# Shaping a nanobody against a DUF2129 protein

The starting design is a nanobody modelled against a DUF2129 domain-containing protein from Fructilactobacillus florum. Every structure and every effect on binding here comes from computation, not experiment.

Target: MSEIPARTELIIGFLNQRSLRQLAKFGDMRYASLKMHYAIMYVNQADEQQQIEKIKQLRGIKSVAVAPTATLAADFAELNQQLSEDSQLS

Starting nanobody: QVQLQESGGGLVQAGGSLRLSCAVSGIDFRYSGMYWYRQAPGKQRELVAIILPFNPTKYADSAKGRFTISRDNTKNTVYLQMDNLKPEDTAVYYCNAERFGTDYWGQGTQVTVSS

Computed backbone of the complex, before any changes:
């Protein structure tokens, strides 16, 4: 019987679907919004900082924050603008 | 199955207020961005307000200062408080969520603002 180790919840801003697919290799992806370009991912708490630094180095990653922090506001401004444009019409 | 159900629309005089609600099921609500759109007769649907996980918000220019989006994660519900309503706010208001590229829509609730 395996136990689930203690995990950290990350909120990650990404540019596009390609970067989202690369990101998925780094942990347990729980949610993604292609519309707002964010993902929610669990990583093991024991290697949290190492994983954050590796994720930040991926091409197309715009932000990494530890949930439930309020650090996403600045990054979401750009994502909100893109979503507004996409939801008008393509 | 993701379901969104709006309520709280109605007829109100200009300058009045309404609070819309959208009950959400079938999705991890606390991770979901939630969106209010509206569509007036003969017009394209337009985005009104956004609330993201952990509560960042954004508003269309037409809504700033008058509308407030909020969420209650214990009730899986998103709200749109609409104050100082104007006749041009008359529209069907839609609740929306998106997960991994799939959009989910409620049925809409009619808001009518009389002068």
């Amino acid at each position: 019987m395996s136990e689930i180790p203690a995990r950290t919840e990350l909120i990650i801003g990404f540019l596009n679907q390609r970067s989202l697919r690369q990101l998925a290799k780094f942990g347990d992806m729980r949610y993604a919004s292609l519309k707002m370009h964010y993902a929610i991912m669990y990583v093991n708490q024991a290697d949290e900082q190492q994983q954050i630094e590796k994720i930040k180095q991926l091409r197309g990653i715009k932000s990494v924050a530890v949930a439930p922090t309020a650090t996403l506001a600045a990054d979401f401004a750009e994502l909100n603008q893109q979503l507004s444009e996409d939801s008008q019409l393509s | 199955q993701v379901q969104l159900q709006e309520s709280g629309g109605g007829l109100v005089q200009a300058g009045g207020s309404l609070r819309l609600s959208c009950a959400v099921s079938g999705i991890d609500f606390r991770y979901s961005g939630m969106y209010w759109y509206r569509q007036a007769p003969g017009k394209q649907r337009e985005l009104v307000a956004i609330i993201l996980p952990f509560n960042p918000t954004k508003y269309a220019d037409s809504a700033k200062g008058r509308f407030t989006i909020s969420r209650d994660n214990t009730k899986n519900t998103v709200y749109l408080q609409m104050d100082n309503l104007k006749p041009e706010d008359t529209a069907v208001y839609y609740c929306n969520a998106e997960r991994f590229g799939t959009d989910y829509w409620g049925q809409g609730t009619q808001v009518t603002v009389s002068s």

Numbering runs sequentially along each chain, not by an antibody scheme. Residues are the binder's unless called the target's.

CDR1 lies against the target's strands, around Glu9, Tyr31 and Tyr38. CDR3 follows the target's Tyr31 to Lys35, while CDR2 reaches from target Met36 toward a helix bearing Asn80. Each round is compared with the incumbent, the best design so far.

## Around the target's Tyr31 and Met36

Ile50 in CDR2 rests on target Met36, and Arg99 in CDR3 on target Tyr31. How would Ile50→Leu + Arg99→Ser fare?

Likely on par with the incumbent, which stays. Leu50 has no steady contact, Ser99 only grazes the target, and Ser32 and Glu98 each lose a hydrogen bond. Neither original side chain seems essential.

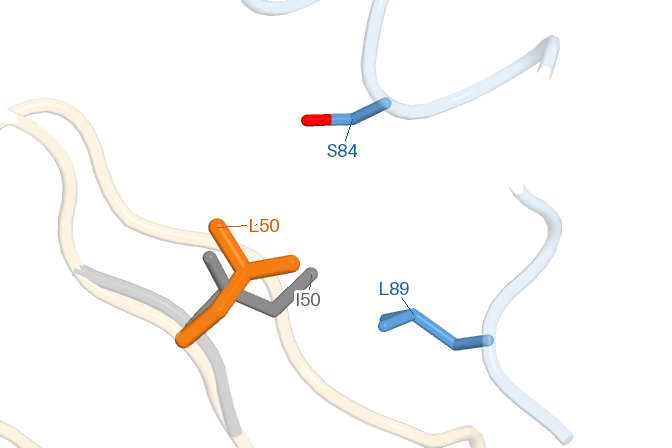
Ile50→Leu near target Ser84 and Leu89, with the old binder overlaid on the new pose, the old side chain gray, the new orange and target residues blue. In every panel, a dashed line is a polar contact in that particular model; the text counts only contacts that most of the models share.

Tyr31 in CDR1 hydrogen-bonds to target Glu9 and Tyr42 and packs against target Glu9, Arg30, Tyr31 and Ile40. Gly101 in CDR3 brushes target Leu34. Does Tyr31→Val + Gly101→Val weaken the hold?

Yes, the predicted hold is far weaker, and no reliable pose emerges. Valine may be too short at 31 or too bulky at 101; the pair cannot separate these possibilities.

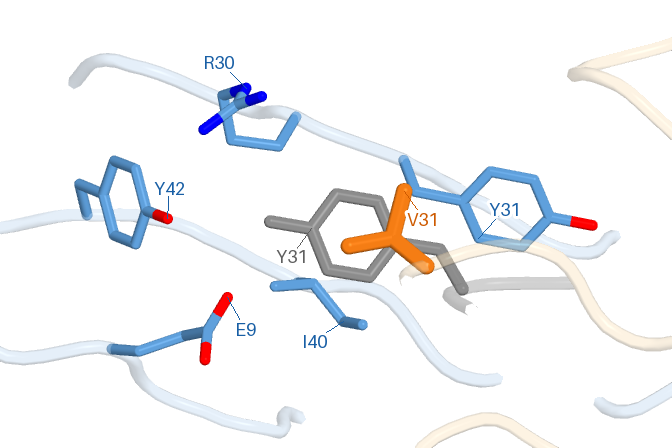
Tyr31→Val with target Glu9, Arg30, Tyr31, Ile40 and Tyr42.

## The target's helix and strand edge

Lys58 in CDR2 leans on target Asn80. Is Lys58→Gln bad news for binding?

Neither good nor bad, by the prediction, so the incumbent stands. Gln58 hydrogen-bonds to the backbone of target Leu72 and Ala74 and packs near target Phe76, while framework residues reach target Leu79 and Leu83. Extra contacts need not bring a gain.

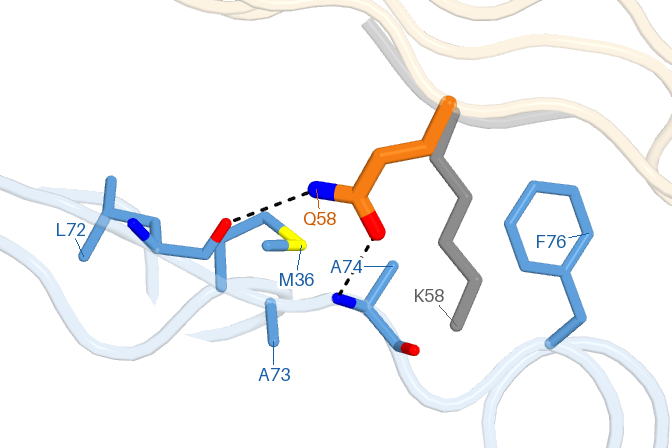
Lys58→Gln with target Leu72, Ala73, Ala74 and Phe76, the old binder overlaid on the new pose.

Glu98 in CDR3 hydrogen-bonds to target Ser33 and the backbone of target Leu34 and Lys35, while Lys58 still meets target Asn80. Is binding preserved with Lys58→Tyr + Glu98→Trp?

No, it is predicted to drop sharply, leaving no trustworthy pose. Tryptophan probably cannot reproduce the carboxylate's hydrogen bonds, though Tyr58 may contribute.

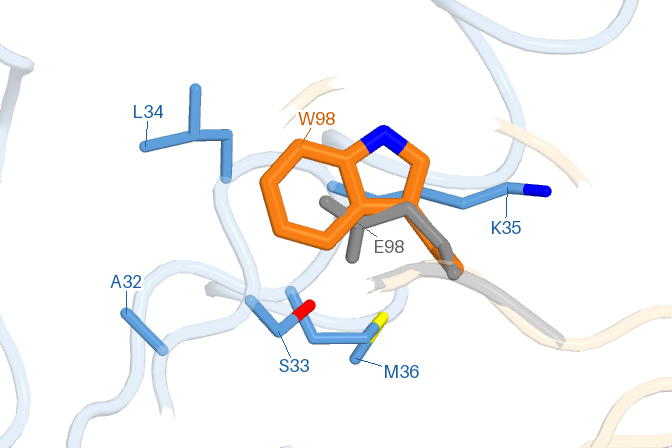
Glu98→Trp near target Ser33, Leu34 and Lys35, the variant overlaid on the earlier pose.

Ser32 in CDR1 hydrogen-bonds to and packs on target Tyr31. Phe100 in CDR3 covers target Tyr31 and Ala32, pairing backbones with the latter. Should Ser32→Ile + Phe100→Tyr be a priority?

Not particularly: computed binding is about the same, and the incumbent remains. Ile32 keeps the packing without the hydrogen bond. Tyr100 retains the backbone pairing and adds target Leu20 and Met29, suggesting either aromatic ring can fit.

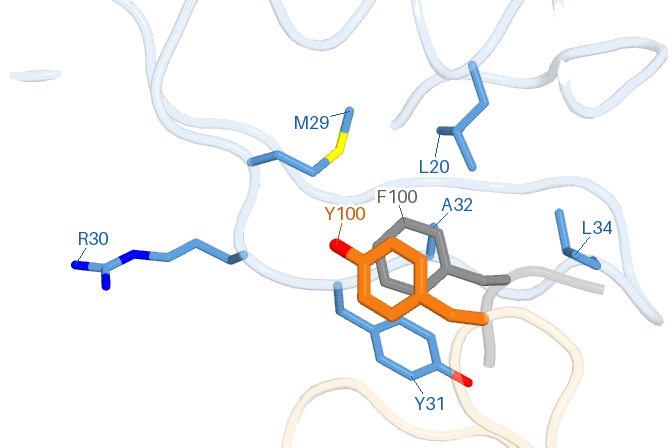
Phe100→Tyr with target Leu20, Met29, Tyr31 and Ala32.

With Ser32 bonded to target Tyr31 and Glu98 to target residues 33–35, how would Ser32→Gly + Glu98→Ser fare?

Likely far worse, with no dependable pose. Serine may be too short to span the glutamate's partners. Both pairs that replace Glu98 fare badly, which implicates it without isolating it.

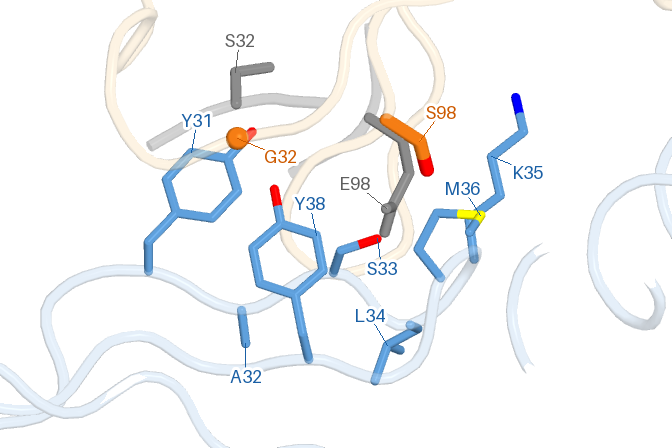
Ser32→Gly + Glu98→Ser near target Tyr31, Ser33 and Lys35, the variant overlaid on the earlier pose.

Pro56 in CDR2 only skims target Phe76, and Ser32 retains its bond to target Tyr31. Does Ser32→Ala + Pro56→Leu loosen the hold?

No, the modelled hold is firmer, and this becomes the incumbent. Ala32 still packs on target Tyr31, while Leu56 meets target Phe76, Ala77 and Asn80. The pose shifts, bringing more of CDR2 against the helix and breaking Arg30's salt bridge to target Glu9. Added hydrophobic packing is a plausible cause, though the swaps share the credit.

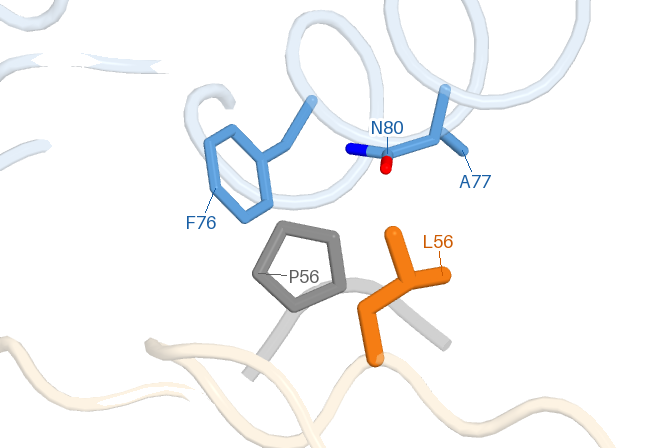
Pro56→Leu with target Phe76, Ala77 and Asn80.

## The target's stretch from Tyr31 to Tyr38

Gly33 in CDR1 hydrogen-bonds through its backbone to target Tyr38. Is Gly33→Ile bad news?

Yes, predicted binding suffers badly. Ile33 packs on target Met36 and Tyr38, and its backbone bond moves to target Tyr31. Tyr37 loses its bond to target Lys35, and Leu52 leaves target Met36 and Asn80. A side chain here probably crowds out neighbouring contacts.

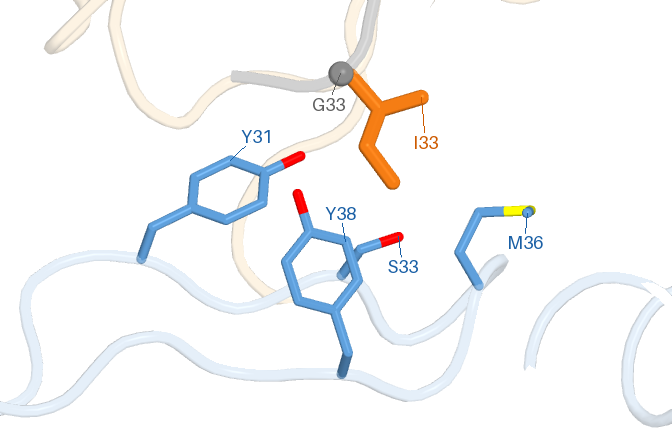
Gly33→Ile with target Tyr31, Ser33, Met36 and Tyr38.

Arg99 lies against target Tyr31. Does binding survive Arg99→Leu?

It is expected to be greatly reduced. Leu99 packs on the same residue, and Gly33 even gains a backbone bond to it, so the contacts do not explain the loss. Since serine was tolerated in a pair, this position may prefer a polar side chain.

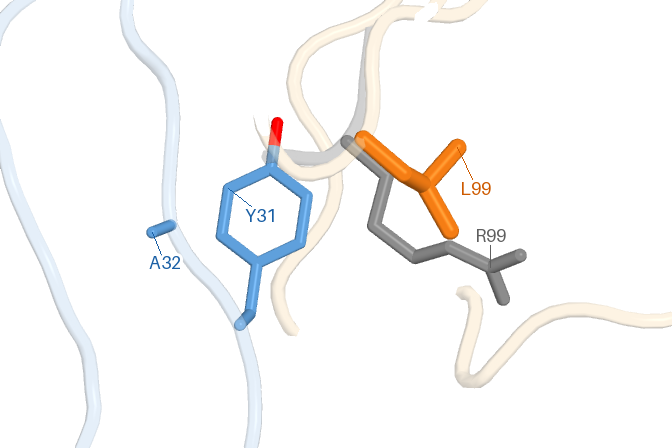
Arg99→Leu with target Tyr31 and Ala32.

Asn96 in CDR3 hydrogen-bonds to target Lys35. Is Asn96→Val worth prioritizing?

No, computed binding falls. Val96 makes no lasting contact, presumably because a hydrocarbon side chain offers the lysine no hydrogen-bond acceptor.

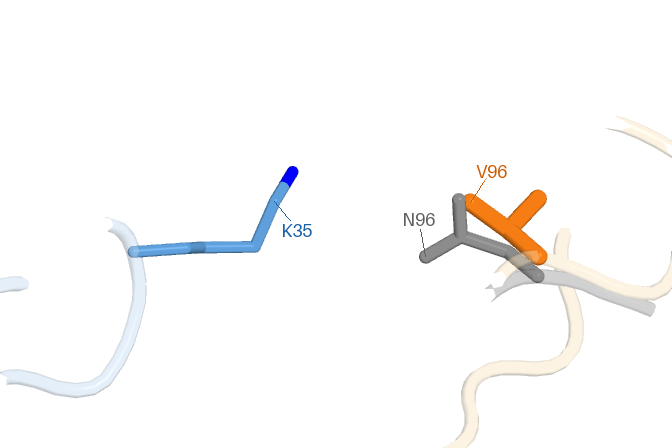
Asn96→Val with target Lys35.

Phe100 now covers target Met29, Tyr31 and Ala32, and Gly101 grazes target Leu34. How would Phe100→Tyr + Gly101→Asn compare with the incumbent?

Likely much worse. Tyr100 adds a backbone bond to target Leu34 but leaves target Met29 and Tyr31. Asn101 packs on target Leu34, and Tyr37 loses target Lys35. Tyr100 was tolerated earlier, so suspicion falls on Asn101 reshaping the loop.

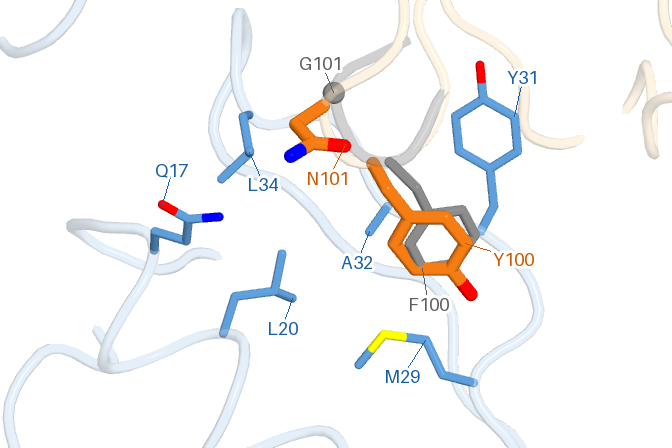
Phe100→Tyr + Gly101→Asn with target Met29, Tyr31, Ala32 and Leu34.

Ile50 now only brushes target Met36, as Gly101 does target Leu34. Does Ile50→Val + Gly101→Arg reduce the hold?

Yes, severely, in the model. Val50 meets target Phe76, and Arg101 bonds to target Gln17 and packs on target Leu34. The pose shifts, costing CDR1 contacts with target Glu9, Tyr31 and Tyr38. Every pair replacing Gly101 does poorly, hinting that the loop needs glycine's small size or flexibility.

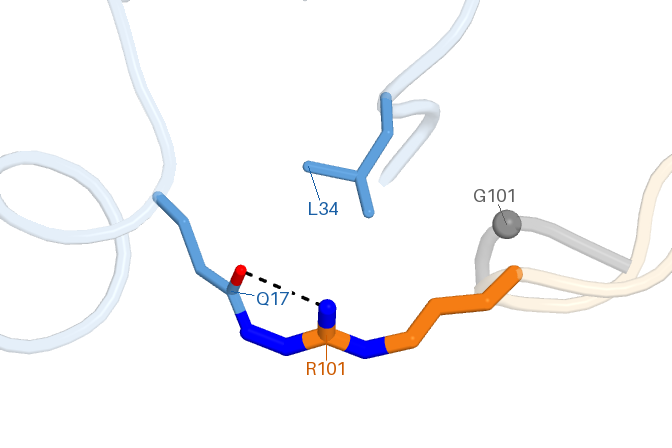
Gly101→Arg with target Gln17 and Leu34, the old binder overlaid on the new pose.

## CDR1 and the CDR2 flank

Gly33 has its backbone bond to target Tyr38, while Tyr59 in CDR2 has no steady partner. Is Gly33→His + Tyr59→Phe bad news?

Yes, the predicted loss is large. His33 keeps the backbone bond and adds hydrogen bonds to target Ser33 and Tyr38; Phe59 just reaches target Ser90. As with Ile33, Tyr37 loses target Lys35, again suggesting crowding at 33.

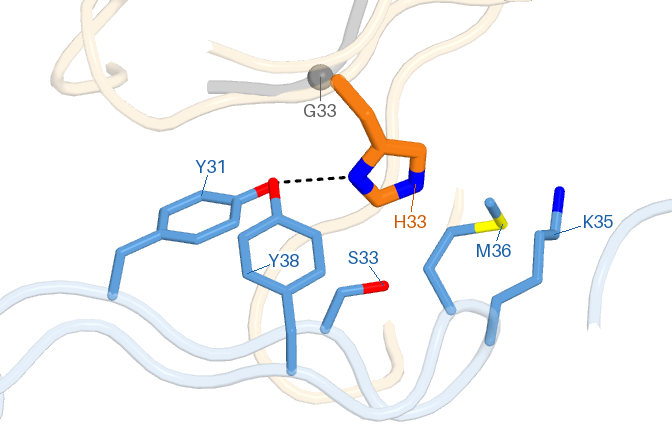
Gly33→His with target Ser33, Lys35, Met36 and Tyr38.

Tyr59 makes no lasting contact with the target. Is binding preserved with Tyr59→Trp alone?

It is predicted to improve, giving a new incumbent. Trp59 has no steady contact either. The pose shifts, with Phe54 regaining target Pro68 as Leu52 and Pro53 leave the helix. The effect may be indirect; the contacts offer no clear explanation.

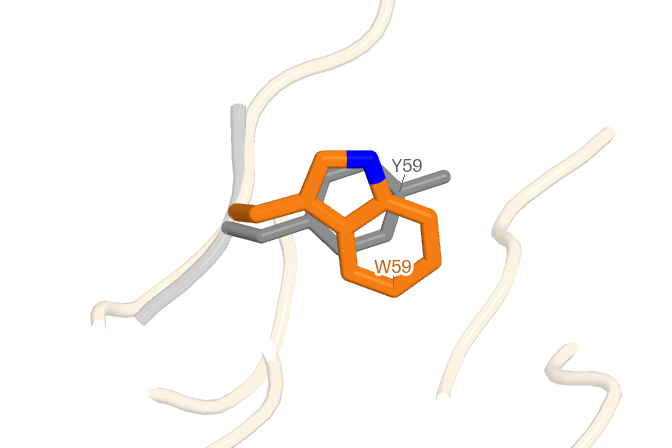
Tyr59→Trp, the old binder overlaid on the new pose, with no target residue close enough to draw.

Asp28 in CDR1 grazes target Tyr31. The binder's Tyr31 bonds to target Glu9 and Tyr42 and packs on the nearby strands. Should Asp28→Val + Tyr31→Met be prioritized?

Yes, computed binding rises, and this takes over as incumbent. Val28 remains peripheral. Met31 keeps the packing on target Arg30, Tyr31 and Ile40 and the backbone bond to target Tyr38. The binder's Arg30 now forms a salt bridge with target Glu9 and bonds to target Tyr42, and Leu56 regains target Phe76. Methionine, longer than valine, may fill the site while freeing those polar partners, though neither swap is tested alone.

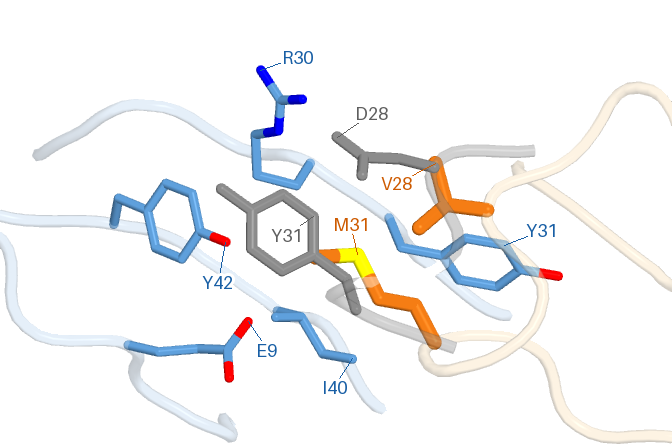
Asp28→Val + Tyr31→Met with target Glu9, Arg30, Tyr31, Ile40 and Tyr42.

Arg30 engages target Glu9 and Tyr42, and Leu52 in CDR2 packs on target Met36. How would Arg30→Phe + Leu52→Tyr fare?

Likely worse than the incumbent. Tyr52 keeps target Met36, but Phe30 scarcely reaches either of the arginine's partners. The lost salt bridge and hydrogen bond are the likelier cause.

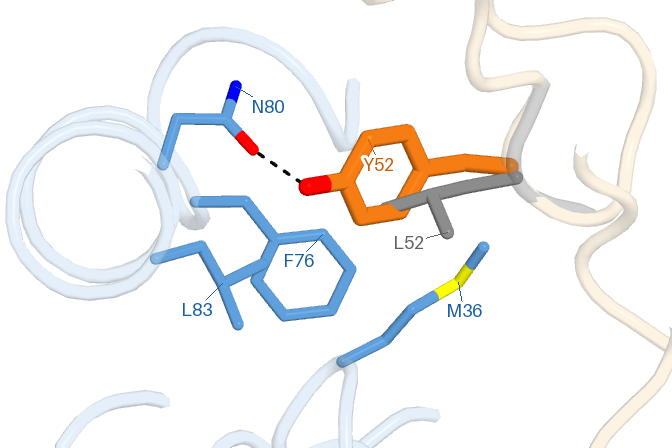
Leu52→Tyr with target Met36, Phe76, Asn80 and Leu83, the old binder overlaid on the new pose.

## The resulting interface

The best design carries Asp28→Val + Tyr31→Met + Ser32→Ala + Pro56→Leu + Tyr59→Trp. It is predicted to bind far better than the start, with a confidently modelled interface.

Final nanobody: QVQLQESGGGLVQAGGSLRLSCAVSGIVFRMAGMYWYRQAPGKQRELVAIILPFNLTKWADSAKGRFTISRDNTKNTVYLQMDNLKPEDTAVYYCNAERFGTDYWGQGTQVTVSS

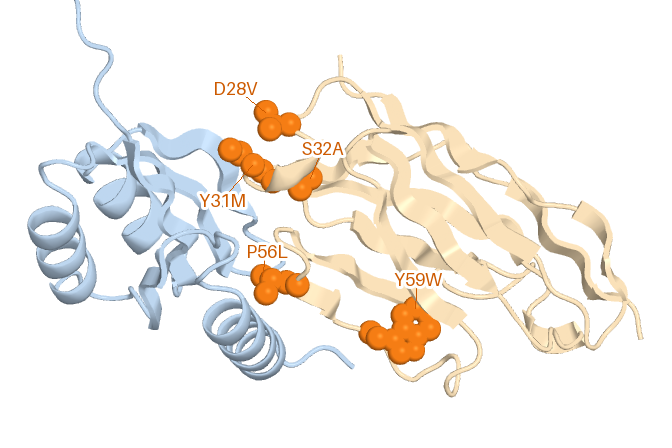
The final complex, target pale blue and binder pale orange, with changed side chains as orange spheres.

The predictions favor a polar core: Tyr37, Asn96 and Asp103 around target Lys35, Glu98 along target residues 33–35, and a positive charge at 30 facing target Glu9. Around it they favor hydrophobic packing, with methionine at 31 on target Ile40, alanine at 32 on target Tyr31, leucine at 56 on target Phe76 and an aromatic ring at 100 over target Ala32. Phe54, never varied, covers target Ile11, Ala67 and Pro68, and tryptophan at 59 seems to help indirectly.

They disfavor bulk at 33, leucine at 99, valine at 96 and, on the evidence of paired swaps only, replacing Glu98 or Gly101. Additional contacts appear to be a poor trade when they disturb the bonds to target Lys35.